Designing a minibinder for ribosomal protein bL21

A lone tyrosine stands among the aliphatic and polar residues of this site, which spans strands and loops of the large ribosomal subunit protein bL21 from Nitrospiria. All structures and binding effects here are computed, and none has been measured.

Target sequence: MYAIIENGGHQHKVSPGDTIKVQKIEAENGKEVSLDRVILVADGEHISVGDPFIKNALVKAEMLGNEKAEKALIFKKKPRKGHKKLRGHRQNYTALKITDIVIGG

Starting binder: GRRREEQLRELVRLIIEVLIEPFARQQAEEGRRRRLEELRRLIERIREELEEEYETIVRRRYTPREIVEEIQRIIERVAR

Computed backbone of the complex, before any changes:
């Protein structure tokens, strides 16, 4: 069972048990988060497609943390030629563990 | 703009990935008479055709439903 979700202008193919990185979400670690921007769900042979989002679909996830973006700051202390386009590497990510894909209200 | 086109390209790639797997599984389950080599070649032809049509799909800026329908149409055409 798979879903395609949209978060922060990016799409993610997810299944229960996957870990994904998304744009920072303001929530406490260990708390359940519901992602409602679900474009597509493939449940075995049945495929549901949104218009553009499926109205009664949710992807449930658990907050794992936000700290993985900080290790990029260590490389900034060693400026080297060829790394001038570093402004995009300071990404604030939230790691989510996908727990369930729910269809139907 | 360019950012929206990149997002659409990513979406189209993900939809292709999601649609090919169930099709391949269904063919394996239905095609007990079909050899594994024939199935592998069929999937490869489908992937080749989808790569050729990829830019057209992206440029037409279909809705997600229209993207799924177009990809399924291509798959069915090649599998015939």
């Amino acid at each position: 069972m798979y879903a395609i979700i949209e978060n922060g202008g990016h799409q993610h193919k997810v299944s229960p048990g996957d870990t994904i990185k998304v744009q920072k979400i303001e929530a406490e670690n260990g708390k359940e988060v519901s992602l409602d921007r679900v474009i597509l769900v493939a449940d075995g042979e049945h495929i549901s497609v949104g218009d553009p989002f499926i109205k009664n679909a949710l992807v449930k996830a658990e907050m794992l943390g936000n700290e993985k973006a900080e290790k990029a700051l260590i490389f900034k202390k060693k400026p080297r030629k060829g790394h001038k386009k570093l402004r995009g590497h300071r990404q604030n990510y939230t790691a989510l563990k996908i727990t369930d894909i729910v269809i139907g209200g | 703009g360019r950012r929206r086109e990149e997002q659409l390209r990513e979406l189209v790639r993900l939809i292709i990935e999601v649609l090919i797997e169930p099709f391949a599984r269904q063919q394996a389950e239905e095609g007990r008479r079909r050899r594994l080599e024939e199935l592998r070649r069929l999937i490869e032809r489908i992937r080749e055709e989808l790569e050729e049509e990829y830019e057209t799909i992206v440029r037409r800026r279909y809705t997600p439903r229209e993207i799924v329908e177009e990809i399924q149409r291509i798959i069915e055409r090649v599998a015939r």

The 80-residue binder, our initial lead, meets the target with helices 1 and 3. Each variant modifies the current lead and is compared with it. Residues belong to the binder unless marked as the target's.

1. Q: Leu14 rests against target Ile4, Gln11 and His12, Glu21 hydrogen-bonds to target Tyr2, and Gln72 grazes target Ile47. What do Leu14Lys, Glu21Ala and Gln72Asn do? A: They are expected to reduce affinity sharply, and no reliable complex emerges. Burying lysine's charge and losing the hydrogen bond may both contribute.

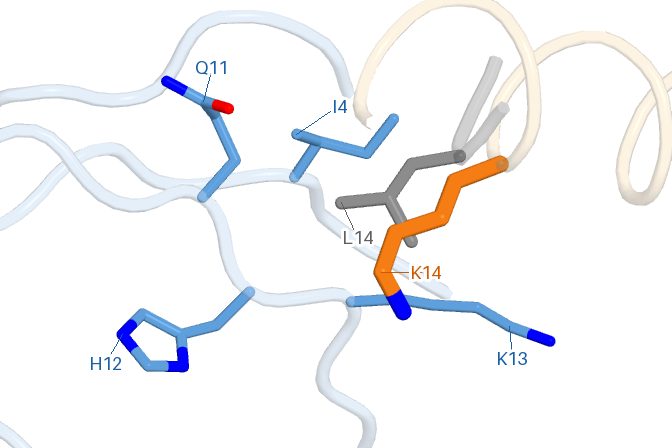
Leu14Lys overlaid on the lead's pose near target Ile4, Gln11 and His12, with the old side chain gray, the new orange and target residues blue. Dashes in these pictures mark polar contacts in a single prediction; the text follows the consensus of the predictions, so the two can differ.

2. Q: Glu17 forms a salt bridge with target Lys13, Leu19 contacts target Ile47, and Glu29 has no lasting partner. How do Glu17Lys, Leu19Val and Glu29Leu fare? A: The modelled interface deteriorates severely, leaving the binding position uncertain. Lys17 may repel target Lys13, and valine may fall short of target Ile47.

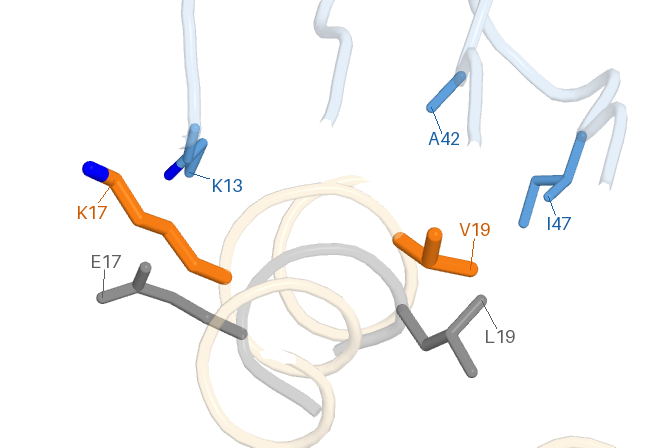
Leu19Val and Glu17Lys overlaid on the lead's pose near target Lys13 and Ile47.

3. Q: Val18 sits against target Ile4 and Lys13. What follows from Val18Asp? A: This substitution alone is expected to reduce affinity greatly, with no dependable placement. Stripping water from a carboxylate beside isoleucine probably costs more than the nearby lysine repays.

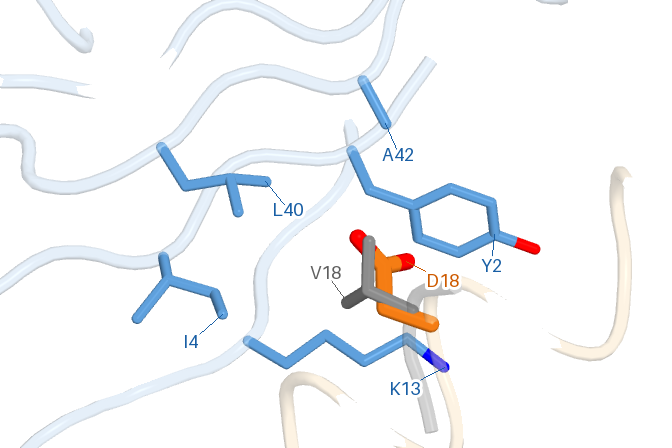
Val18Asp overlaid on the lead's pose near target Tyr2, Ile4 and Lys13.

4. Q: Glu29 makes no stable contact, while Pro64 in helix 3 touches target Ile39 and Pro52. What about Glu29Arg with Pro64Asn? A: The modelled interface improves, and this becomes the current lead. Arg29 stays free, but Asn64 hydrogen-bonds to the backbone of target Gly50 and Pro52, plausibly because its amide suits that loop.

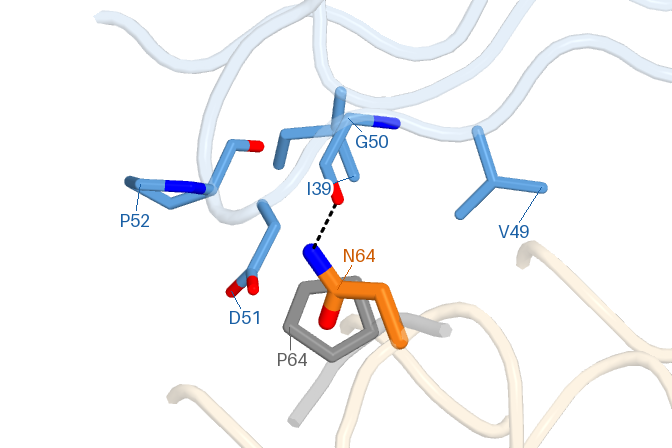
Pro64Asn near target Ile39, Gly50 and Pro52.

5. Q: Glu10 brushes target His10 and Gln11, and Leu11 lies against target Gln11 and Ile39. What do Glu10Lys and Leu11Ile bring? A: Predicted affinity is essentially unchanged, so the lead stays. Lys10 hydrogen-bonds to the target's Gln11 backbone, and Ile11 keeps leucine's partners, as seems reasonable for an isomer.

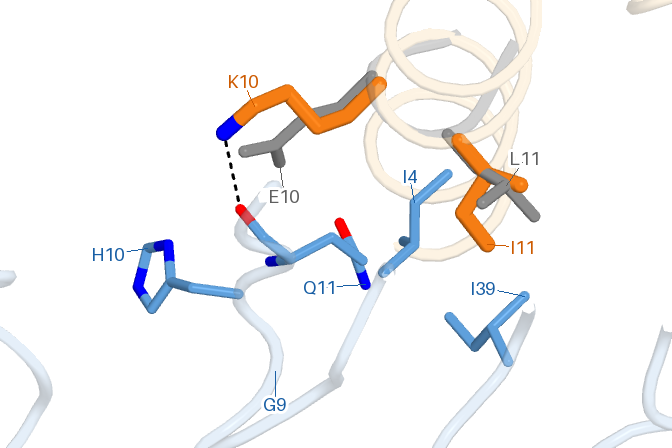
Leu11Ile and Glu10Lys near target His10, Gln11 and Ile39.

6. Q: Gln7 hydrogen-bonds to the target's Gly9 backbone, and Gln26 has no regular partner. How do Gln7Arg and Gln26Arg compare? A: They are expected to enhance affinity and are carried forward. Arg7 loses the bond but still touches target Gly9. Arg26 forms a salt bridge with target Glu45, the likelier source of the gain.

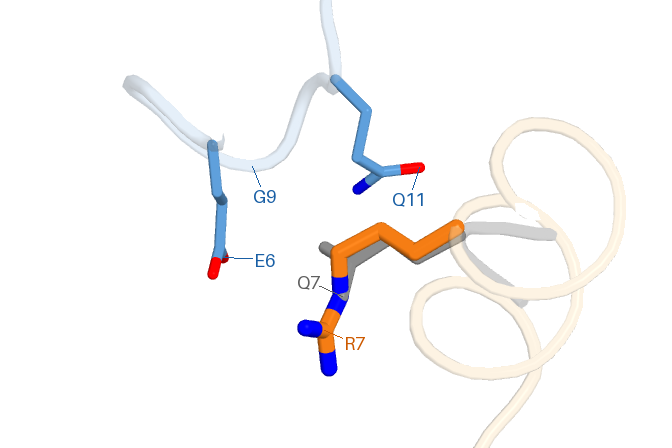
Gln7Arg near target Glu6, Gly9 and Gln11.

7. Q: Leu11 contacts target Ile4, Gln11 and Ile39, while Asn64 bonds to the backbone of target Gly50 and Pro52. What happens with Leu11Ile and Asn64Asp? A: The modelled interface deteriorates drastically, and no trustworthy arrangement remains. Since variant 5 tolerated Ile11, suspicion falls on aspartate, whose side chain cannot donate hydrogen bonds to backbone carbonyls.

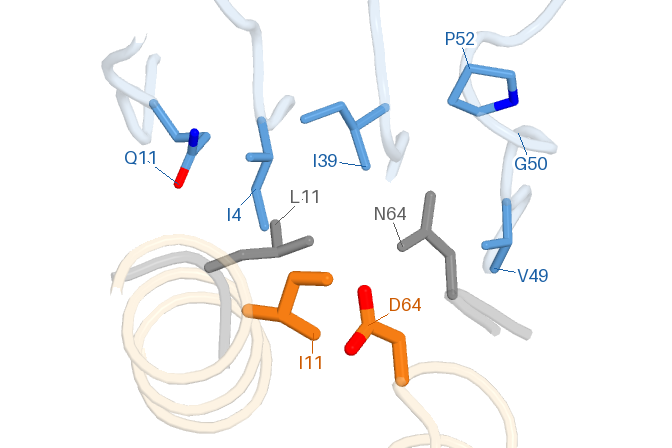
Leu11Ile and Asn64Asp overlaid on the lead's pose near target Ile39, Gly50 and Pro52.

8. Q: Arg3 has no consistent contact, and Asn64 bonds to the target's Gly50 and Pro52. What do Arg3Glu and Asn64Pro do? A: Together they are expected to reduce affinity. Glu3 stays free, and Pro64 returns to target Ile39 and Pro52. Arg65 gains a backbone bond to target Val49, but Glu10 loses its bond to target Gln11 and Leu11 leaves target Ile4. Losing asparagine's hydrogen bonding probably matters.

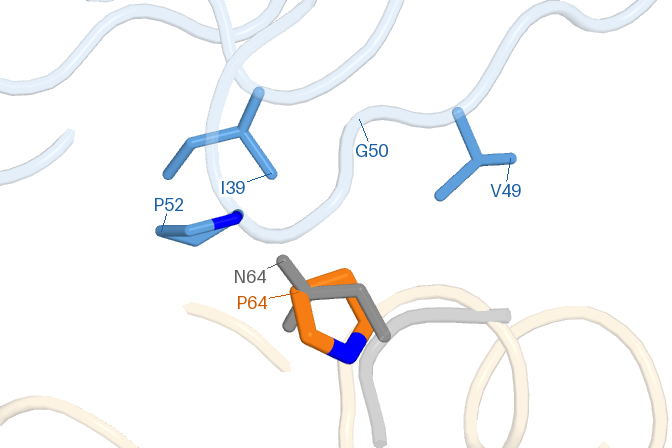
Asn64Pro near target Ile39, Gly50 and Pro52.

9. Q: Glu10 bonds to the target's Gln11 backbone, and Val18 nestles among target Tyr2, Ile4 and Lys13. What comes of Glu10Arg and Val18Arg? A: The modelled interface deteriorates badly, with no secure binding position. Position 10 accepted lysine earlier, so a bulky charge at 18 is the likelier cause.

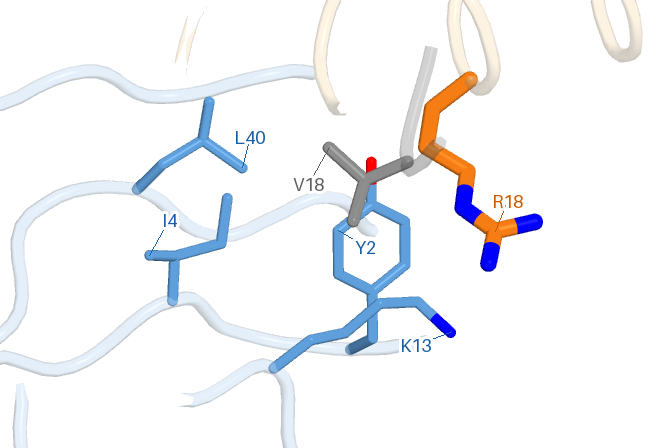
Val18Arg near target Tyr2, Ile4 and Lys13.

10. Q: Leu19 meets target Ile47, Arg25 skims target Tyr2, and Arg26 pairs with target Glu45. How do Leu19Met, Arg25Leu and Arg26Gln fare? A: This variant is expected to reduce affinity. Met19 and Leu25 keep their predecessors' partners, but Leu11 slips off target Ile4 and Gln26 forfeits the salt bridge, a plausible cause.

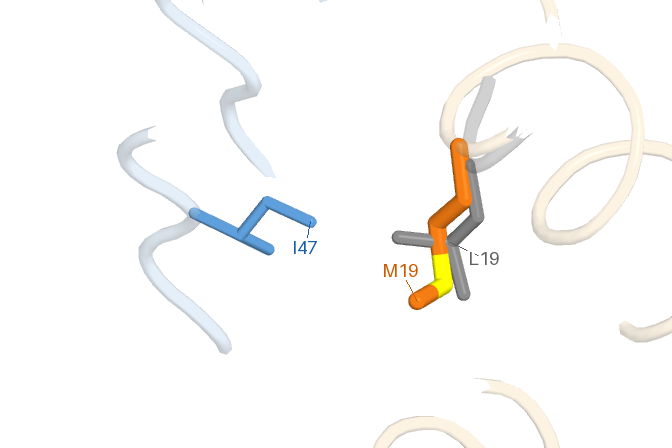
Leu19Met beside target Ile47.

11. Q: Starting from those same contacts with target Ile47 and Glu45, what do Leu19Phe and Arg26Ile give? A: The modelled interface deteriorates steeply. Phe19 still reaches target Ile47, Ile26 finds no partner, and Glu21 trades packing against target Tyr2 for a salt bridge with target Lys13. Losing Arg26 may hurt, but the contacts leave the severity unexplained.

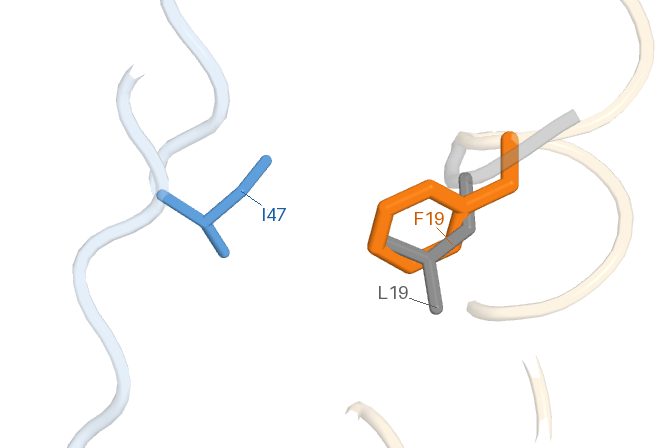
Leu19Phe beside target Ile47.

12. Q: Pro22 only brushes target Gly44. What does Pro22Met do? A: It is expected to enhance affinity and joins the lead. Met22 lies against target Ala42, Glu45 and Ile47, Arg25 hydrogen-bonds to target Tyr2, and Glu21 pairs with target Lys13. Added packing and a more regular helix probably outweigh the loss of Arg26's salt bridge and Glu30's approach to the like-charged target Glu45.

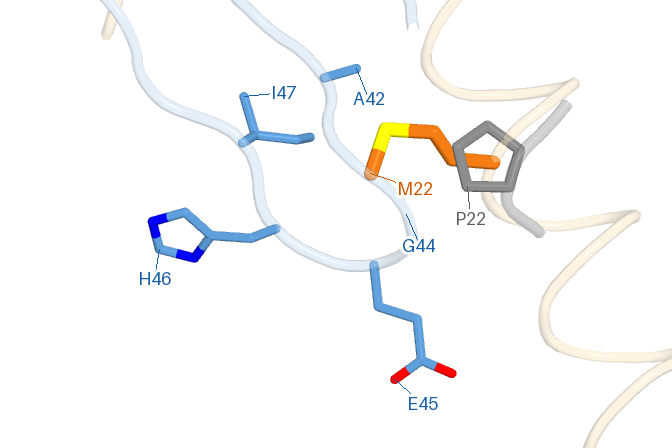
Pro22Met near target Ala42, Glu45 and Ile47.

13. Q: Leu14 contacts target Ile4, Gln11 and His12, and Glu17 now just grazes target Lys13. What about Leu14Tyr with Glu17Leu? A: The modelled interface deteriorates. Tyr14 keeps those partners and adds target Lys13, which Leu17 scarcely meets. The ring may fit poorly, or the acid may be missed.

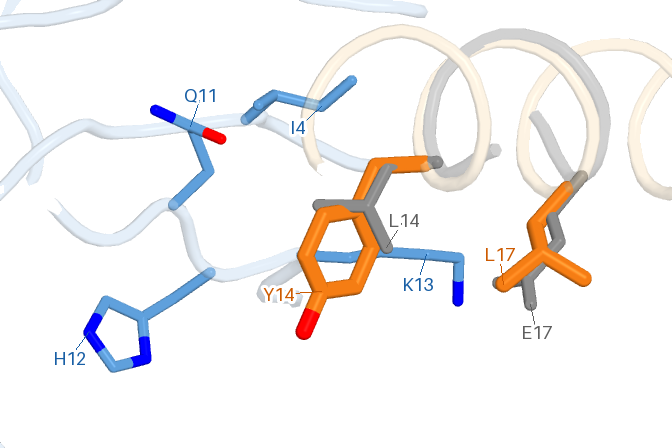
Leu14Tyr and Glu17Leu near target Ile4, Gln11, His12 and Lys13.

14. Q: Leu11 touches target Ile4, Gln11 and Ile39, and Leu19 touches target Ile47. What follows from Leu11Phe and Leu19Ile? A: The pair is expected to reduce affinity. Phe11 keeps a backbone bond to target Gln11 but stops packing against it. The isoleucine contacts persist, and Asn64 reaches target Val49. Either new shape may fit less well than leucine.

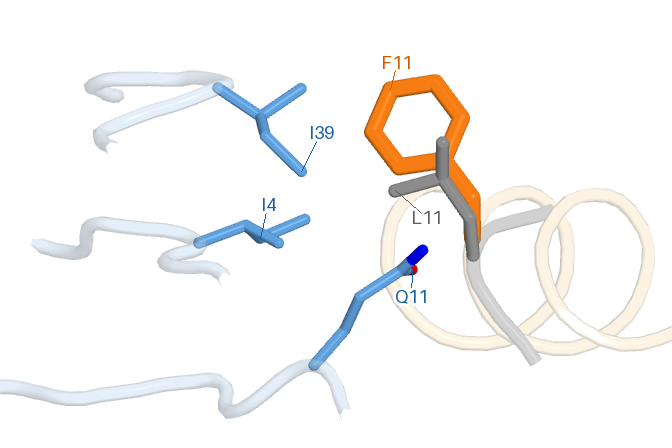
Leu11Phe near target Ile4, Gln11 and Ile39.

15. Q: Glu10 and Arg65 bond to the backbone of target Gln11 and Val49 respectively, while Glu21 bonds to target Tyr2 and Lys13. What do Glu10Lys, Glu21Met and Arg65Leu bring? A: The modelled interface holds about level, and the lead stays. Lys10 keeps its bond, and Arg7's backbone also bonds to target Gln11. Met21 and Leu65 retain their partners through packing alone, perhaps offsetting the lost polar bonds.

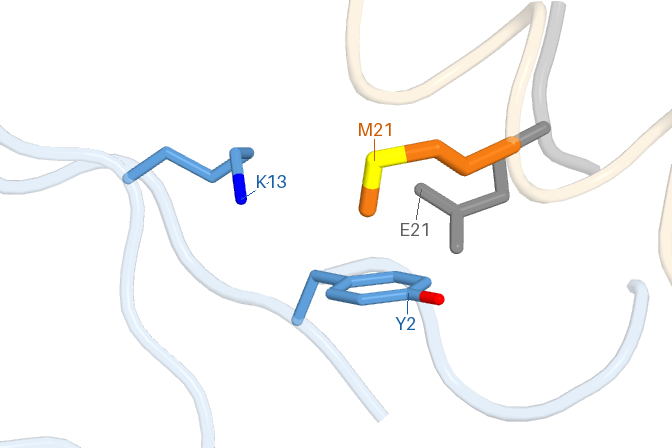
Glu21Met near target Tyr2 and Lys13.

16. Q: Ile15 grazes target Ile4 and Leu40, Met22 covers target Ala42, Glu45 and Ile47, and Glu44 in helix 2 has no lasting contact. How do Ile15Met, Met22Val and Glu44Arg fare? A: They are expected to enhance affinity and are kept. Met15 settles against target Ile4, Val22 touches its neighbours only lightly, Arg44 stays free, and Arg65 stops packing against target Val49. Methionine's reach may help, though no variant isolates it.

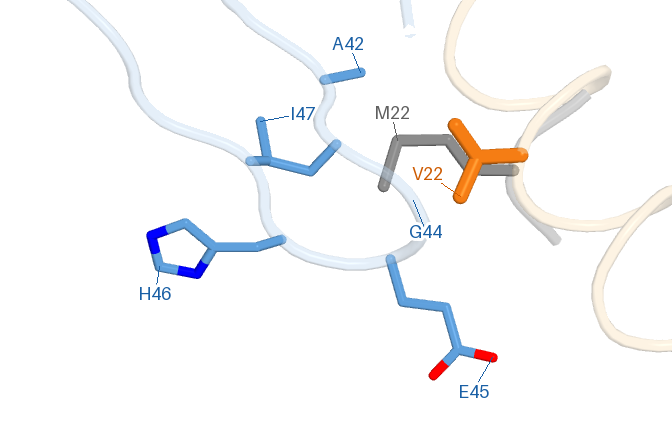
Met22Val near target Ala42, Gly44, Glu45 and Ile47.

Variant 16 is the best overall, with a confidently modelled interface far better than the starting one. It carries Gln7Arg, Ile15Met, Pro22Val, Gln26Arg, Glu29Arg, Glu44Arg and Pro64Asn.

Final binder: GRRREERLRELVRLMIEVLIEVFARRQAREGRRRRLEELRRLIRRIREELEEEYETIVRRRYTNREIVEEIQRIIERVAR

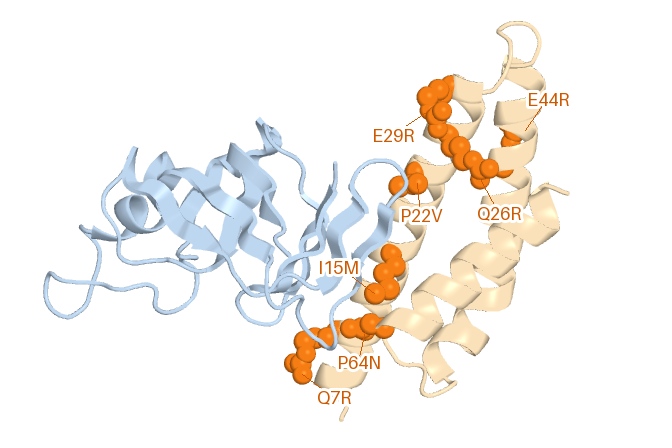
The final complex, with the target pale blue, the binder pale orange and side chains changed from the start as orange spheres.

What does this target want? The predictions favor nonpolar, nonaromatic side chains along helix 1: Leu11, Leu14, Met15 and Val18 around target Ile4, and Leu19 against target Ile47, with Val68 of helix 3 on target Val49. Methionine outperforms proline at 22, and valine also serves in the final combination.

Around this core they favor matched polar partners: Asn64 for the target's Gly50 backbone, Glu17 and Glu21 for target Lys13, Glu21 and Arg25 for target Tyr2, and arginines near target Glu45, where Arg29 finally holds the salt bridge and Arg26 lies alongside. Positions 10, 21 and 65 appear to allow some latitude.

The clearest thing to avoid is aspartate at 18. On evidence from combined substitutions, the predictions also disfavor positive charge at 14, 17 or 18, aromatic rings at 11, 14 or 19, aspartate or proline at 64, and removing Arg26.